Client: The target is a YqcC-like domain-containing protein from Vibrionales: MTAATLFVLLQQLEDELRQSGVWQTAAPAEHALQSTQPFALDTLEPHEWLQWIFLPRMQQMIEQQMTLPSGFLLSPYFEEVWKEREEFAAVMLVLNRIDKVCQ

The starting design is a 69-residue minibinder: SEEEKKKLIEEVEAEFAKLAEEYKSKGFRVVPTTGFDDNSPIFLLLVYNEKKGRFEVKKLVDIEEALRQ

Predicted starting complex, target first:
């Protein structure tokens, strides 16, 4: 049931990113999407990594019934970069839940 | 072995926590965390670079790679 719970959380993450006003309609440059650094720290803003890297990859893994990743944490990074950005409070709640499900 | 892996993880977590406190004491913004990866836990120490205006990876440990050494 972890995959079903994660599927719902990923839908909520998209919804909250849209409501926070940061959802983009045009993709970043291809080279930015091909970053080899964690969180694409060198090429993407935090919300861009969620929209263009994290969400598509996780959704693909669920759709293809692949083994879901575990042992990662989103909250430490996003809590720090968004610590004074109250518009992301709802997004942070969803990220915290994703961390717990993917432990 | 799984016991060796668990012990290494505990050692890495303790080391990263100590380094994070050292950076914080010097006034740096620092985030010890684990990275998103399909295959293995990757431990990260992120330190904010004021000149570039972004976090950078200061230290990385791939647990599976470290076990093979």
């Amino acid at each position: 049931m972890t995959a079903a719970t994660l599927f719902v959380l990923l839908q909520q993450l998209e919804d909250e990113l849209r409501q926070s006003g940061v959802w983009q309609t045009a993709a970043p440059a291809e080279h930015a999407l091909q970053s080899t650094q964690p969180f694409a720290l060198d090429t993407l803003e935090p919300h861009e990594w969620l929209q263009w890297i994290f969400l598509p990859r996780m959704q693909q893994m669920i759709e293809q019934q692949m083994t879901l990743p575990s042992g990662f944490l989103l909250s430490p990074y996003f809590e720090e970069v968004w610590k004074e950005r109250e518009e992301f409070a709802a997004v942070m709640l969803v990220l915290n839940r994703i961390d717990k499900v993917c432990q | 072995s799984e016991e060796e892996k668990k012990k290494l993880i505990e050692e890495v977590e303790a080391e990263f926590a100590k380094l994070a406190e050292e950076y914080k004491s010097k006034g740096f913004r620092v985030v010890p965390t684990t990275g998103f990866d399909d295959n293995s836990p990757i431990f990260l120490l992120l330190v904010y670079n004021e000149k570039k205006g972004r976090f950078e990876v200061k230290k990385l440990v791939d647990i599976e790679e470290a076990l093979r050494q």

Where do they meet?

Consultant: The binder lays a three-stranded sheet across target helices and loops. On its first strand, Val31 and Thr33 cover target Pro76, Thr34 hydrogen-bonds to the target backbone at Gly71 and Leu73, and Phe36 occupies a hydrophobic patch including target Trp49, Phe54 and Phe72. From the other strands, binder Leu46 and Phe55 reach target Tyr77. Salt bridges join binder Arg29 to target Glu80 and binder Asp38 to target Arg57. All structures and outcomes here are computed predictions, with no experiment behind them.

Client: Each round mutates the baseline, the best binder so far. What happens with p.Arg29Met, p.Phe55Val and p.Glu56Leu together?

Consultant: The variant ranks far lower. It has no reliable modelled placement, so only the old contacts offer clues. Methionine cannot keep the salt bridge to target Glu80, and valine probably cannot span target Tyr77, Glu80 and Val81 as phenylalanine does. Binder Glu56 only grazes target Leu41, but no mutation can be singled out or cleared.

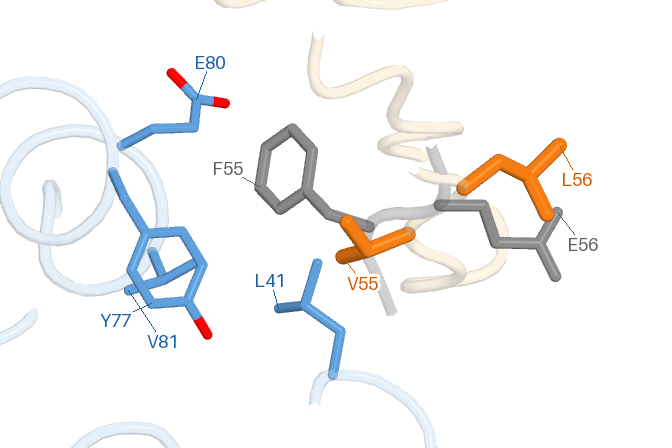
Binder p.Phe55Val and p.Glu56Leu are shown near target Leu41, Tyr77, Glu80 and Val81, with old side chains gray, new ones orange and target residues blue. In every panel, a dashed line is a polar contact in that particular model; only those that persist from model to model count as bonds in the text.

Client: And p.Val31Leu, on the first strand?

Consultant: Predicted affinity falls. Valine touches target Pro76 and Glu80, whereas leucine touches Pro76 and Tyr77, and binder Leu46 loses its own contact with that tyrosine. The longer side chain may be displacing a useful neighbour.

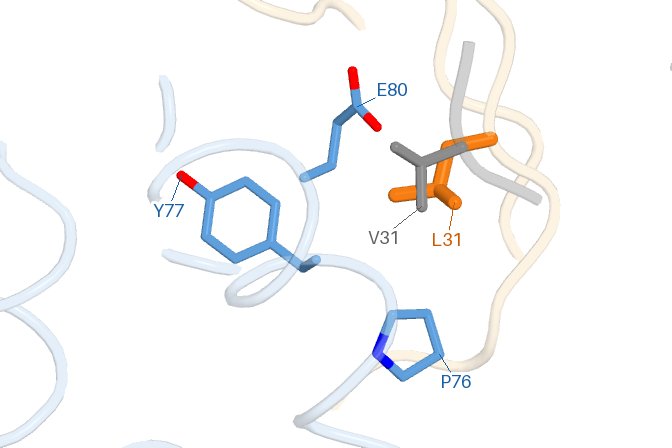
Binder p.Val31Leu is shown with target Pro76, Tyr77 and Glu80.

Client: What about p.Ser25Ala, p.Thr34Val and p.Gly35Tyr?

Consultant: This design is predicted to bind better and becomes the baseline. Where glycine merely brushes target Phe72, binder Tyr35 lies against target Pro38, Phe39 and Trp49 and hydrogen-bonds to the Phe39 backbone. Binder Val34 lacks threonine's hydroxyl but stays against target Phe72 and pairs backbone to backbone with target Leu73. Binder position 25, in the helix, has no lasting contact either way, while binder Phe36 lets go of target Trp49 and Arg57. The added ring plausibly drives the gain by covering nonpolar surface, though this round does not isolate it.

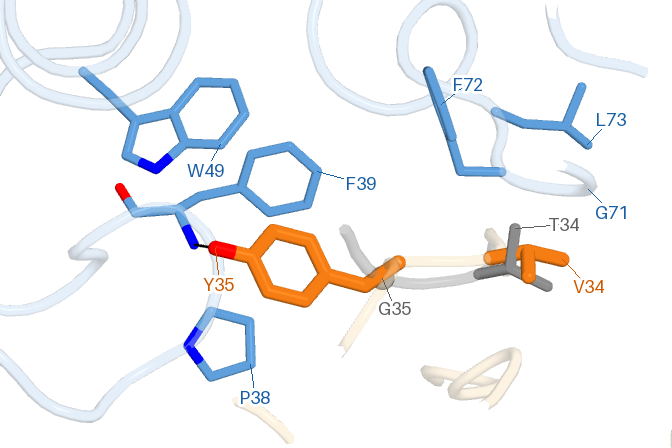
Binder p.Thr34Val and p.Gly35Tyr appear with target Pro38, Phe39, Trp49, Phe72 and Leu73.

Client: How does p.Lys6Glu fare?

Consultant: Predicted binding is essentially unchanged, so the baseline stays. Neither residue at this helix position holds on to the target, which probably explains why reversing the charge matters little. Binder Phe36 regains target Arg57 without evident benefit.

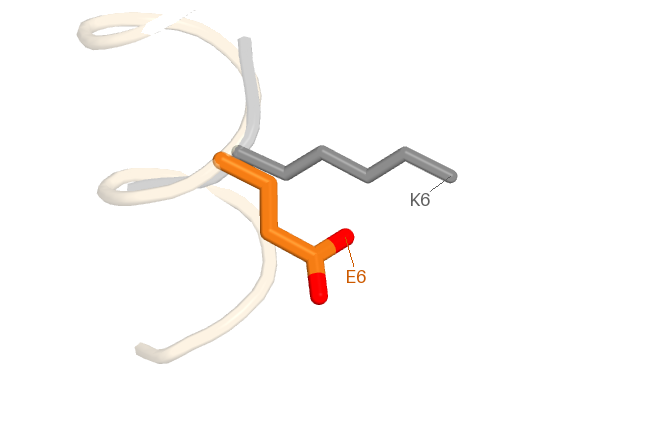
Binder p.Lys6Glu is shown with no target residue near enough to draw.

Client: What does p.Val34Ile do?

Consultant: It ranks about level, and valine is kept. Isoleucine preserves the contact with target Phe72 and the backbone hydrogen bond to target Leu73. It also leans on Leu73, but that extra touch appears to add little.

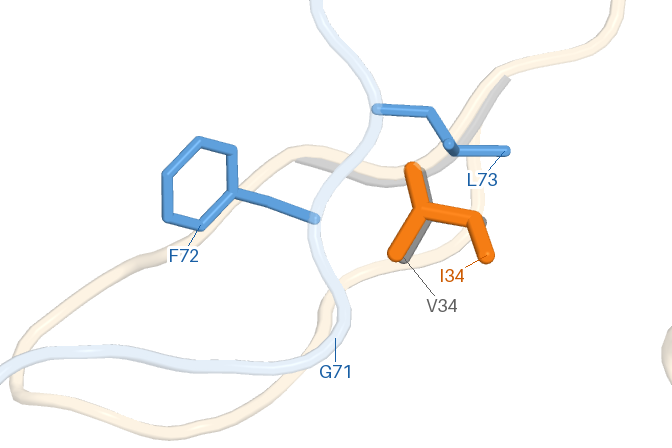
Binder p.Val34Ile sits beside target Gly71, Phe72 and Leu73.

Client: And p.Lys5Arg, p.Val34Leu and p.Arg54Lys together?

Consultant: Predicted affinity falls steeply. Binder position 5 stays off the interface, and Leu34 keeps valine's contacts with target Phe72 and the Leu73 backbone. Binder Lys54 hydrogen-bonds to the backbone of target Asp42, a residue the arginine rests against. These contacts do not explain so large a loss from such conservative mutations.

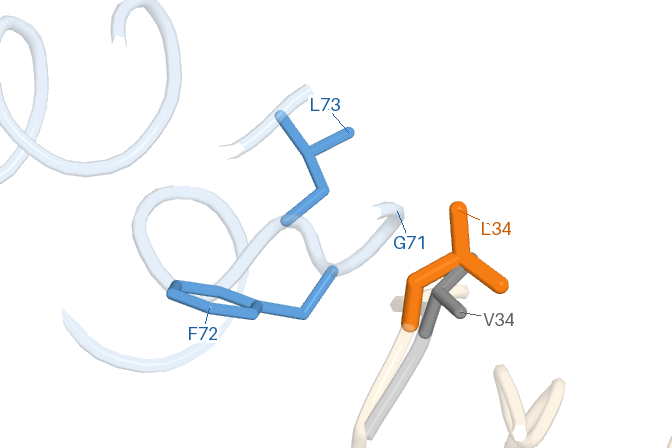
Binder p.Val34Leu is drawn with target Gly71, Phe72 and Leu73.

Client: On the second strand, what about p.Leu46Tyr?

Consultant: It is predicted to bind far worse. Leucine fits against target Phe39 and Tyr77, while the variant cannot be placed with confidence. A larger, rigid ring with a polar tip may not fit the space beside those aromatics.

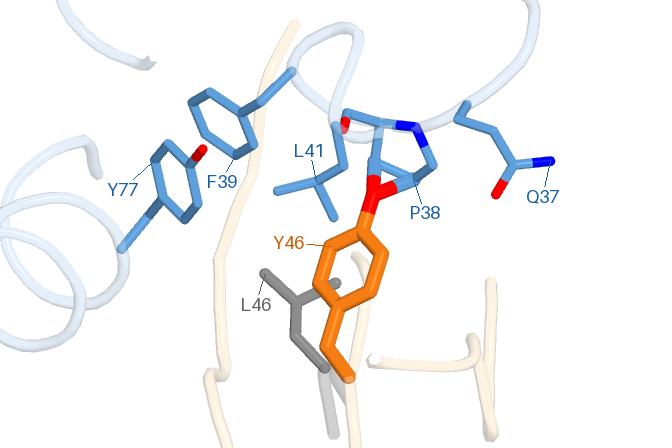
Binder p.Leu46Tyr appears near target Pro38, Phe39, Leu41 and Tyr77.

Client: How about p.Val31Arg?

Consultant: That ranks far lower, with no dependable binding arrangement. Valine sits against target Pro76 and Glu80. Arginine might seem a natural partner for the glutamate, but given the leucine result, I infer that this position has little room for longer side chains.

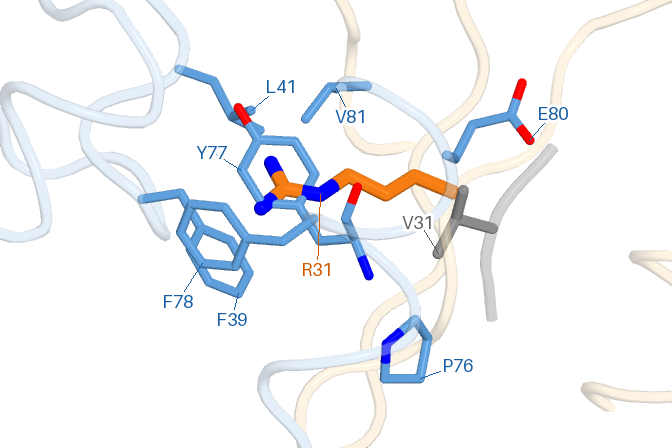
Binder p.Val31Arg is laid onto the earlier design's pose, near target Pro76, Tyr77, Glu80 and Val81.

Client: What comes of p.Val34Phe?

Consultant: Predicted binding is greatly reduced. Phenylalanine retains target Phe72 and the backbone bond to target Leu73, and adds a contact with target Gly71. The contacts show no clear cause, though a bulky ring may be awkward so close to that loop.

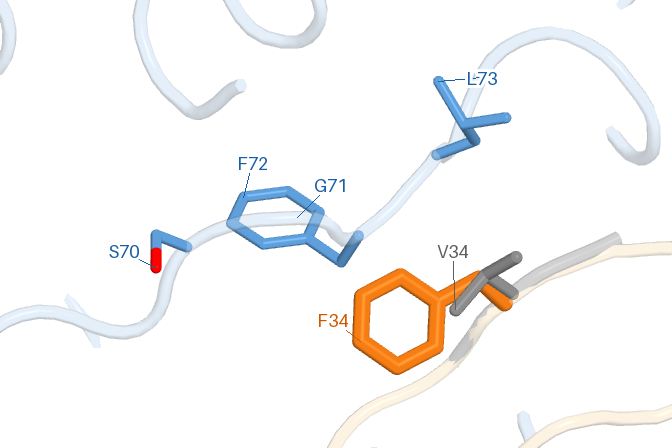
Binder p.Val34Phe is shown along target Ser70, Gly71, Phe72 and Leu73.

Client: And p.Glu56Pro, on the third strand?

Consultant: It ranks far below the baseline. The faint contact with target Leu41 disappears, while binder Arg54 gains a hydrogen bond to that residue's backbone. The likelier trouble is within the binder: proline lacks an amide hydrogen and restricts the backbone, which can disrupt a sheet.

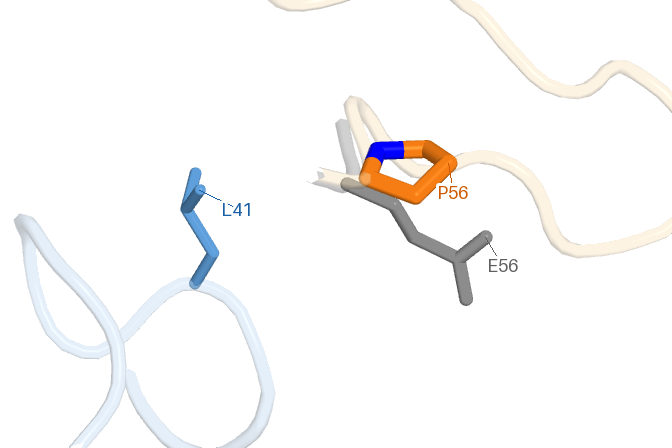
Binder p.Glu56Pro is drawn beside target Leu41.

Client: What about p.Val34Lys?

Consultant: Predicted affinity holds about steady, and the baseline stands. Like isoleucine, lysine keeps target Phe72 and the backbone bond while also touching target Leu73. Its hydrocarbon stem presumably stands in for valine, so neither branching nor neutrality seems essential here.

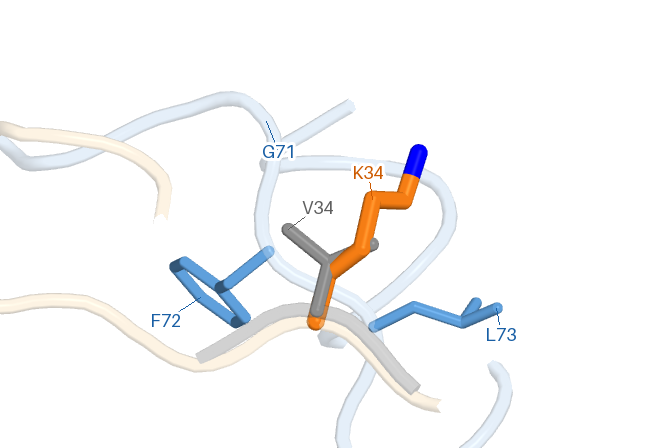
Binder p.Val34Lys appears with target Gly71, Phe72 and Leu73.

Client: How does p.Tyr35His compare?

Consultant: It is predicted to bind worse. Histidine still meets target Pro38, Phe39 and Trp49, but loses the hydrogen bond to the Phe39 backbone. That loss may contribute, as may putting a smaller, more polar ring on a hydrophobic surface.

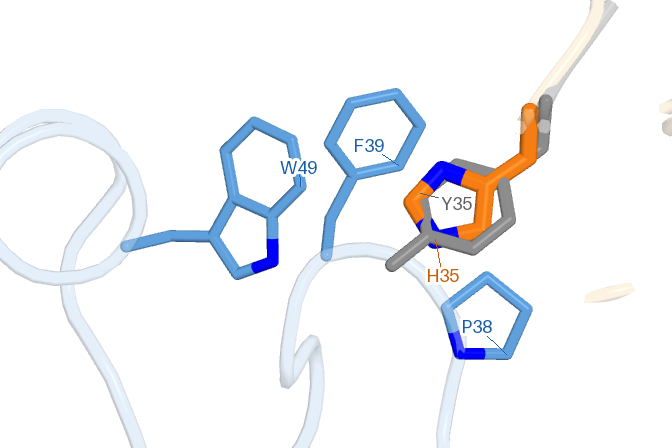
Binder p.Tyr35His is shown against target Pro38, Phe39 and Trp49.

Client: What happens with p.Leu60Gln?

Consultant: Predicted affinity rises, and Gln60 joins the baseline. Neither side chain at this third-strand position has a lasting target contact, although binder Thr33 now reaches target Phe39. The effect seems indirect, perhaps a small adjustment of the sheet, and the contacts do not settle it.

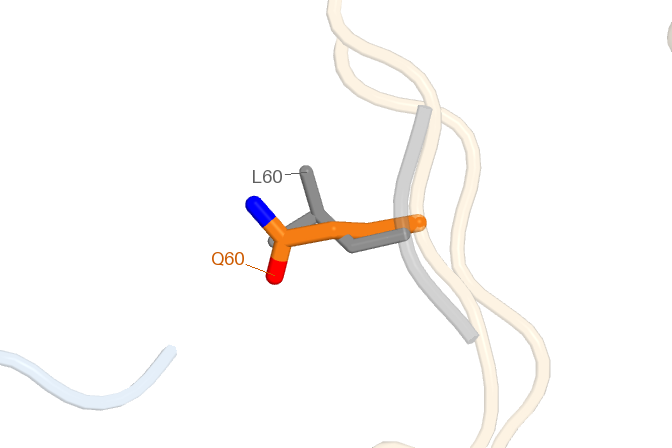
Binder p.Leu60Gln is shown with no target residue within drawing range.

Client: And p.Lys58Leu?

Consultant: The ranking hardly moves, so lysine stays. Both residues remain clear of the target. Binder Phe55 picks up target Tyr77, but an added contact need not mean a better design.

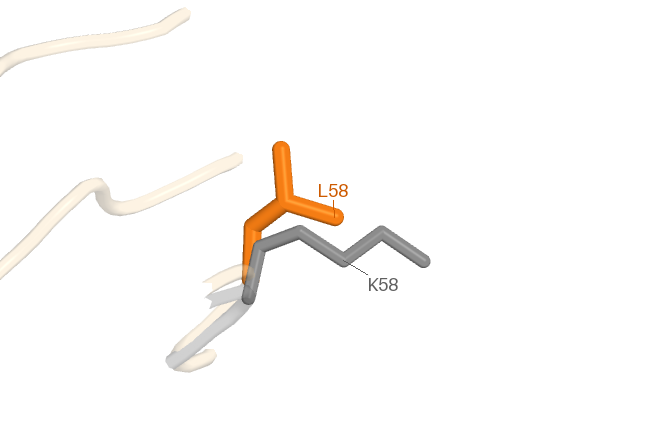
Binder p.Lys58Leu appears without target residues, as none lies close enough.

Client: What does p.Phe36Pro do?

Consultant: Predicted binding is improved, making this the new baseline. Phenylalanine touches target Phe54, Pro69 and Phe72; proline keeps both aromatics, gives up Pro69 and reaches target Trp49 and Leu74. Binder Asp38 regains its salt bridge with target Arg57, although binder Tyr35 loses its hydrogen bond to target Phe39. The compact ring may sit more snugly in this patch and steady the backbone leading into the loop.

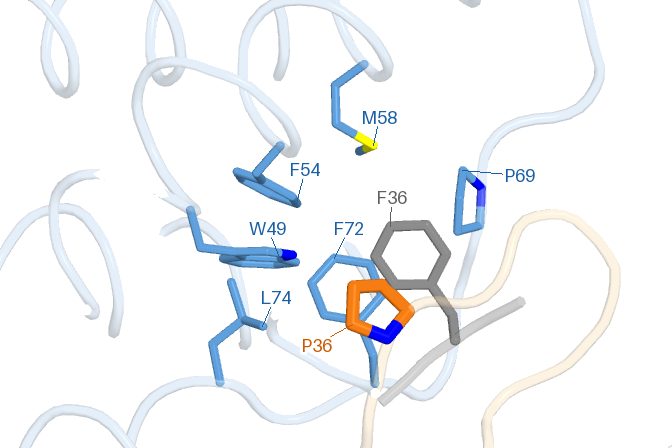
Binder p.Phe36Pro lies among target Trp49, Phe54, Pro69, Phe72 and Leu74.

Client: What about p.Thr33Leu, p.Val34Met and p.Tyr35Trp together?

Consultant: They rank far lower. Binder Leu33 keeps target Phe39 and Pro76 but loses Tyr77 and the hydrogen bond to the Leu73 backbone. Binder Met34 touches only target Gly71, giving up Phe72 and the backbone pairing with Leu73. Binder Trp35 keeps tyrosine's partners, yet neighbouring Pro36 loses target Trp49, Phe54 and Leu74. A new hydrogen bond from binder Arg29 to the backbone of target Glu80 does not compensate. The combined bulk may lift the strand away.

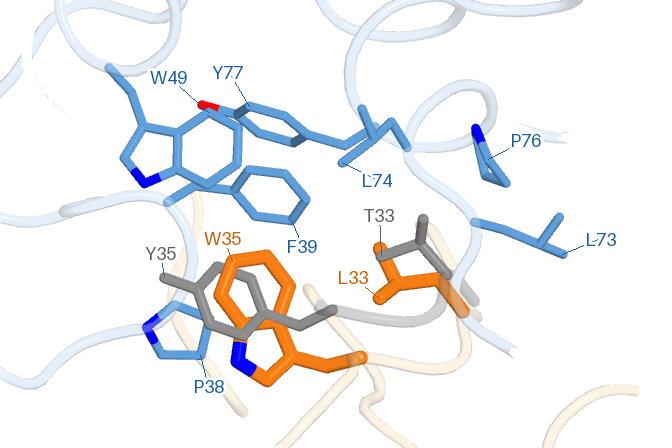
Binder p.Tyr35Trp and p.Thr33Leu are drawn with target Pro38, Phe39, Trp49, Leu73, Pro76 and Tyr77.

Client: And p.Thr33Leu alone?

Consultant: Predicted binding is reduced, though less than with the combination. Leucine keeps target Phe39, Pro76 and Tyr77 but has no hydroxyl for the target Leu73 backbone. Binder Pro36 loses target Trp49 and Phe54, and binder Leu44 loses target Phe39, although binder Tyr35 recovers its hydrogen bond. Threonine's small size and polar anchor probably help seat the strand.

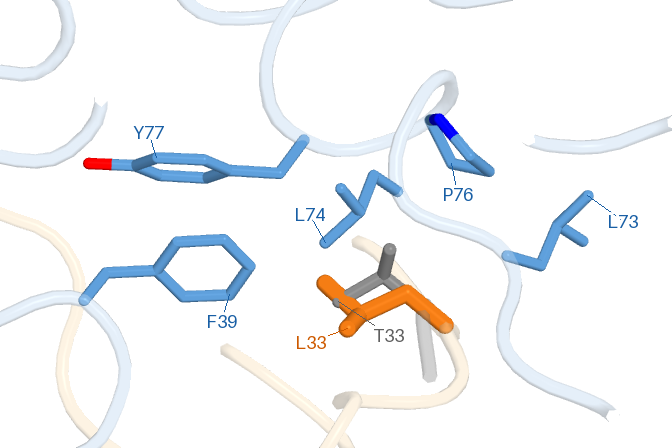
Binder p.Thr33Leu is shown with target Phe39, Leu73, Pro76 and Tyr77.

Client: How does p.Tyr35His fare on the present baseline?

Consultant: Here predicted affinity falls sharply, and the binder shifts position. Histidine keeps target Pro38 and hydrogen-bonds to the backbone of target Thr36, but leaves Phe39 and Trp49. Binder Pro36 moves onto target Pro38 and Phe39, and binder Asp37 forms a salt bridge with target Arg57. Meanwhile binder Thr33 loses target Phe39 and Tyr77, and binder Val34 loses its backbone pairing. Since tyrosine makes no hydrogen bond to the target in this baseline, the fit of its ring seems to matter in itself.

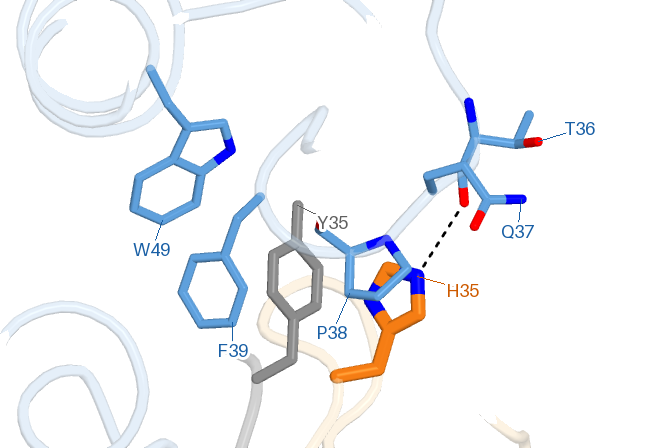
Binder p.Tyr35His appears near target Thr36, Pro38, Phe39 and Trp49.

Client: What about p.Asp38Gln, p.Leu46Trp and p.Arg54Tyr?

Consultant: The variant is predicted to bind much worse. Binder Gln38 touches and hydrogen-bonds to target Arg57, but the charge pairing is gone. Binder Trp46 meets target Leu41 instead of Tyr77, and binder Tyr54 loses arginine's contact with target Asp42. Binder Thr33 also loses its hydrogen bond, while binder Pro36 and Leu44 part from target Trp49 and Phe39 respectively. Crowding at position 46 would agree with the tyrosine result there, but the mutations cannot be separated.

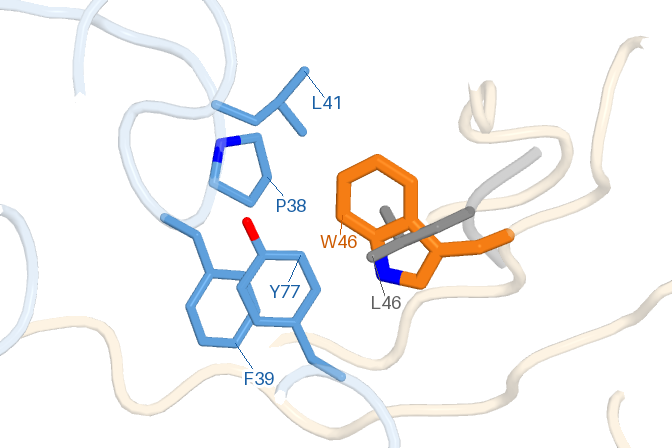
Binder p.Leu46Trp is drawn with target Pro38, Phe39, Leu41 and Tyr77.

Client: Which design comes out on top?

Consultant: The one carrying p.Ser25Ala, p.Thr34Val, p.Gly35Tyr, p.Phe36Pro and p.Leu60Gln. It ranks far higher than the start, and its interface is predicted with confidence. Its sequence is: SEEEKKKLIEEVEAEFAKLAEEYKAKGFRVVPTVYPDDNSPIFLLLVYNEKKGRFEVKKQVDIEEALRQ

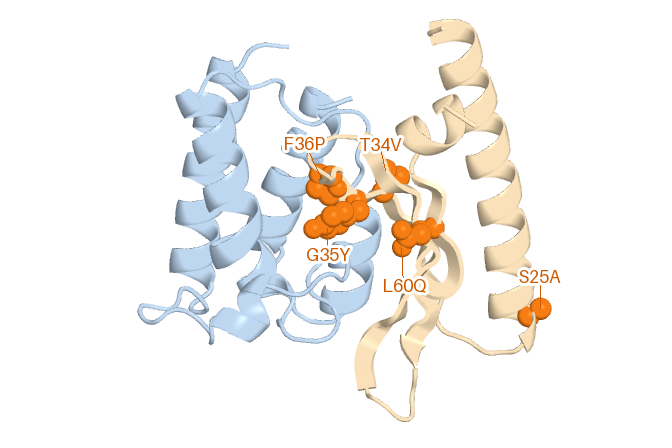
The whole final complex shows the target in pale blue and the binder in pale orange, with side chains that differ from the start as orange spheres.

Client: So what does this target want from a binder?

Consultant: The predictions favor a closely fitted first strand. That means compact Val31 against target Pro76 and Glu80, Thr33 offering a hydroxyl to the target Leu73 backbone, and backbone pairing at position 34, where valine, isoleucine and lysine serve about equally. Binder Tyr35 covers target Pro38, Phe39 and Trp49, and binder Pro36 fits the patch of target Trp49, Phe54, Phe72 and Leu74.

Around that strand, they favor a moderate aliphatic side chain at binder position 46, beside target Tyr77, and glutamine over leucine at binder position 60, away from the interface. The top design also keeps binder Arg29 and Asp38 paired with target Glu80 and Arg57, and binder Arg54 and Phe55 against target Asp42 and Val81, though no round isolates their value.

The predictions argue against longer side chains at binder positions 31 and 33, large aromatics at 34 and 46, histidine at 35, and proline at 56 in the third strand.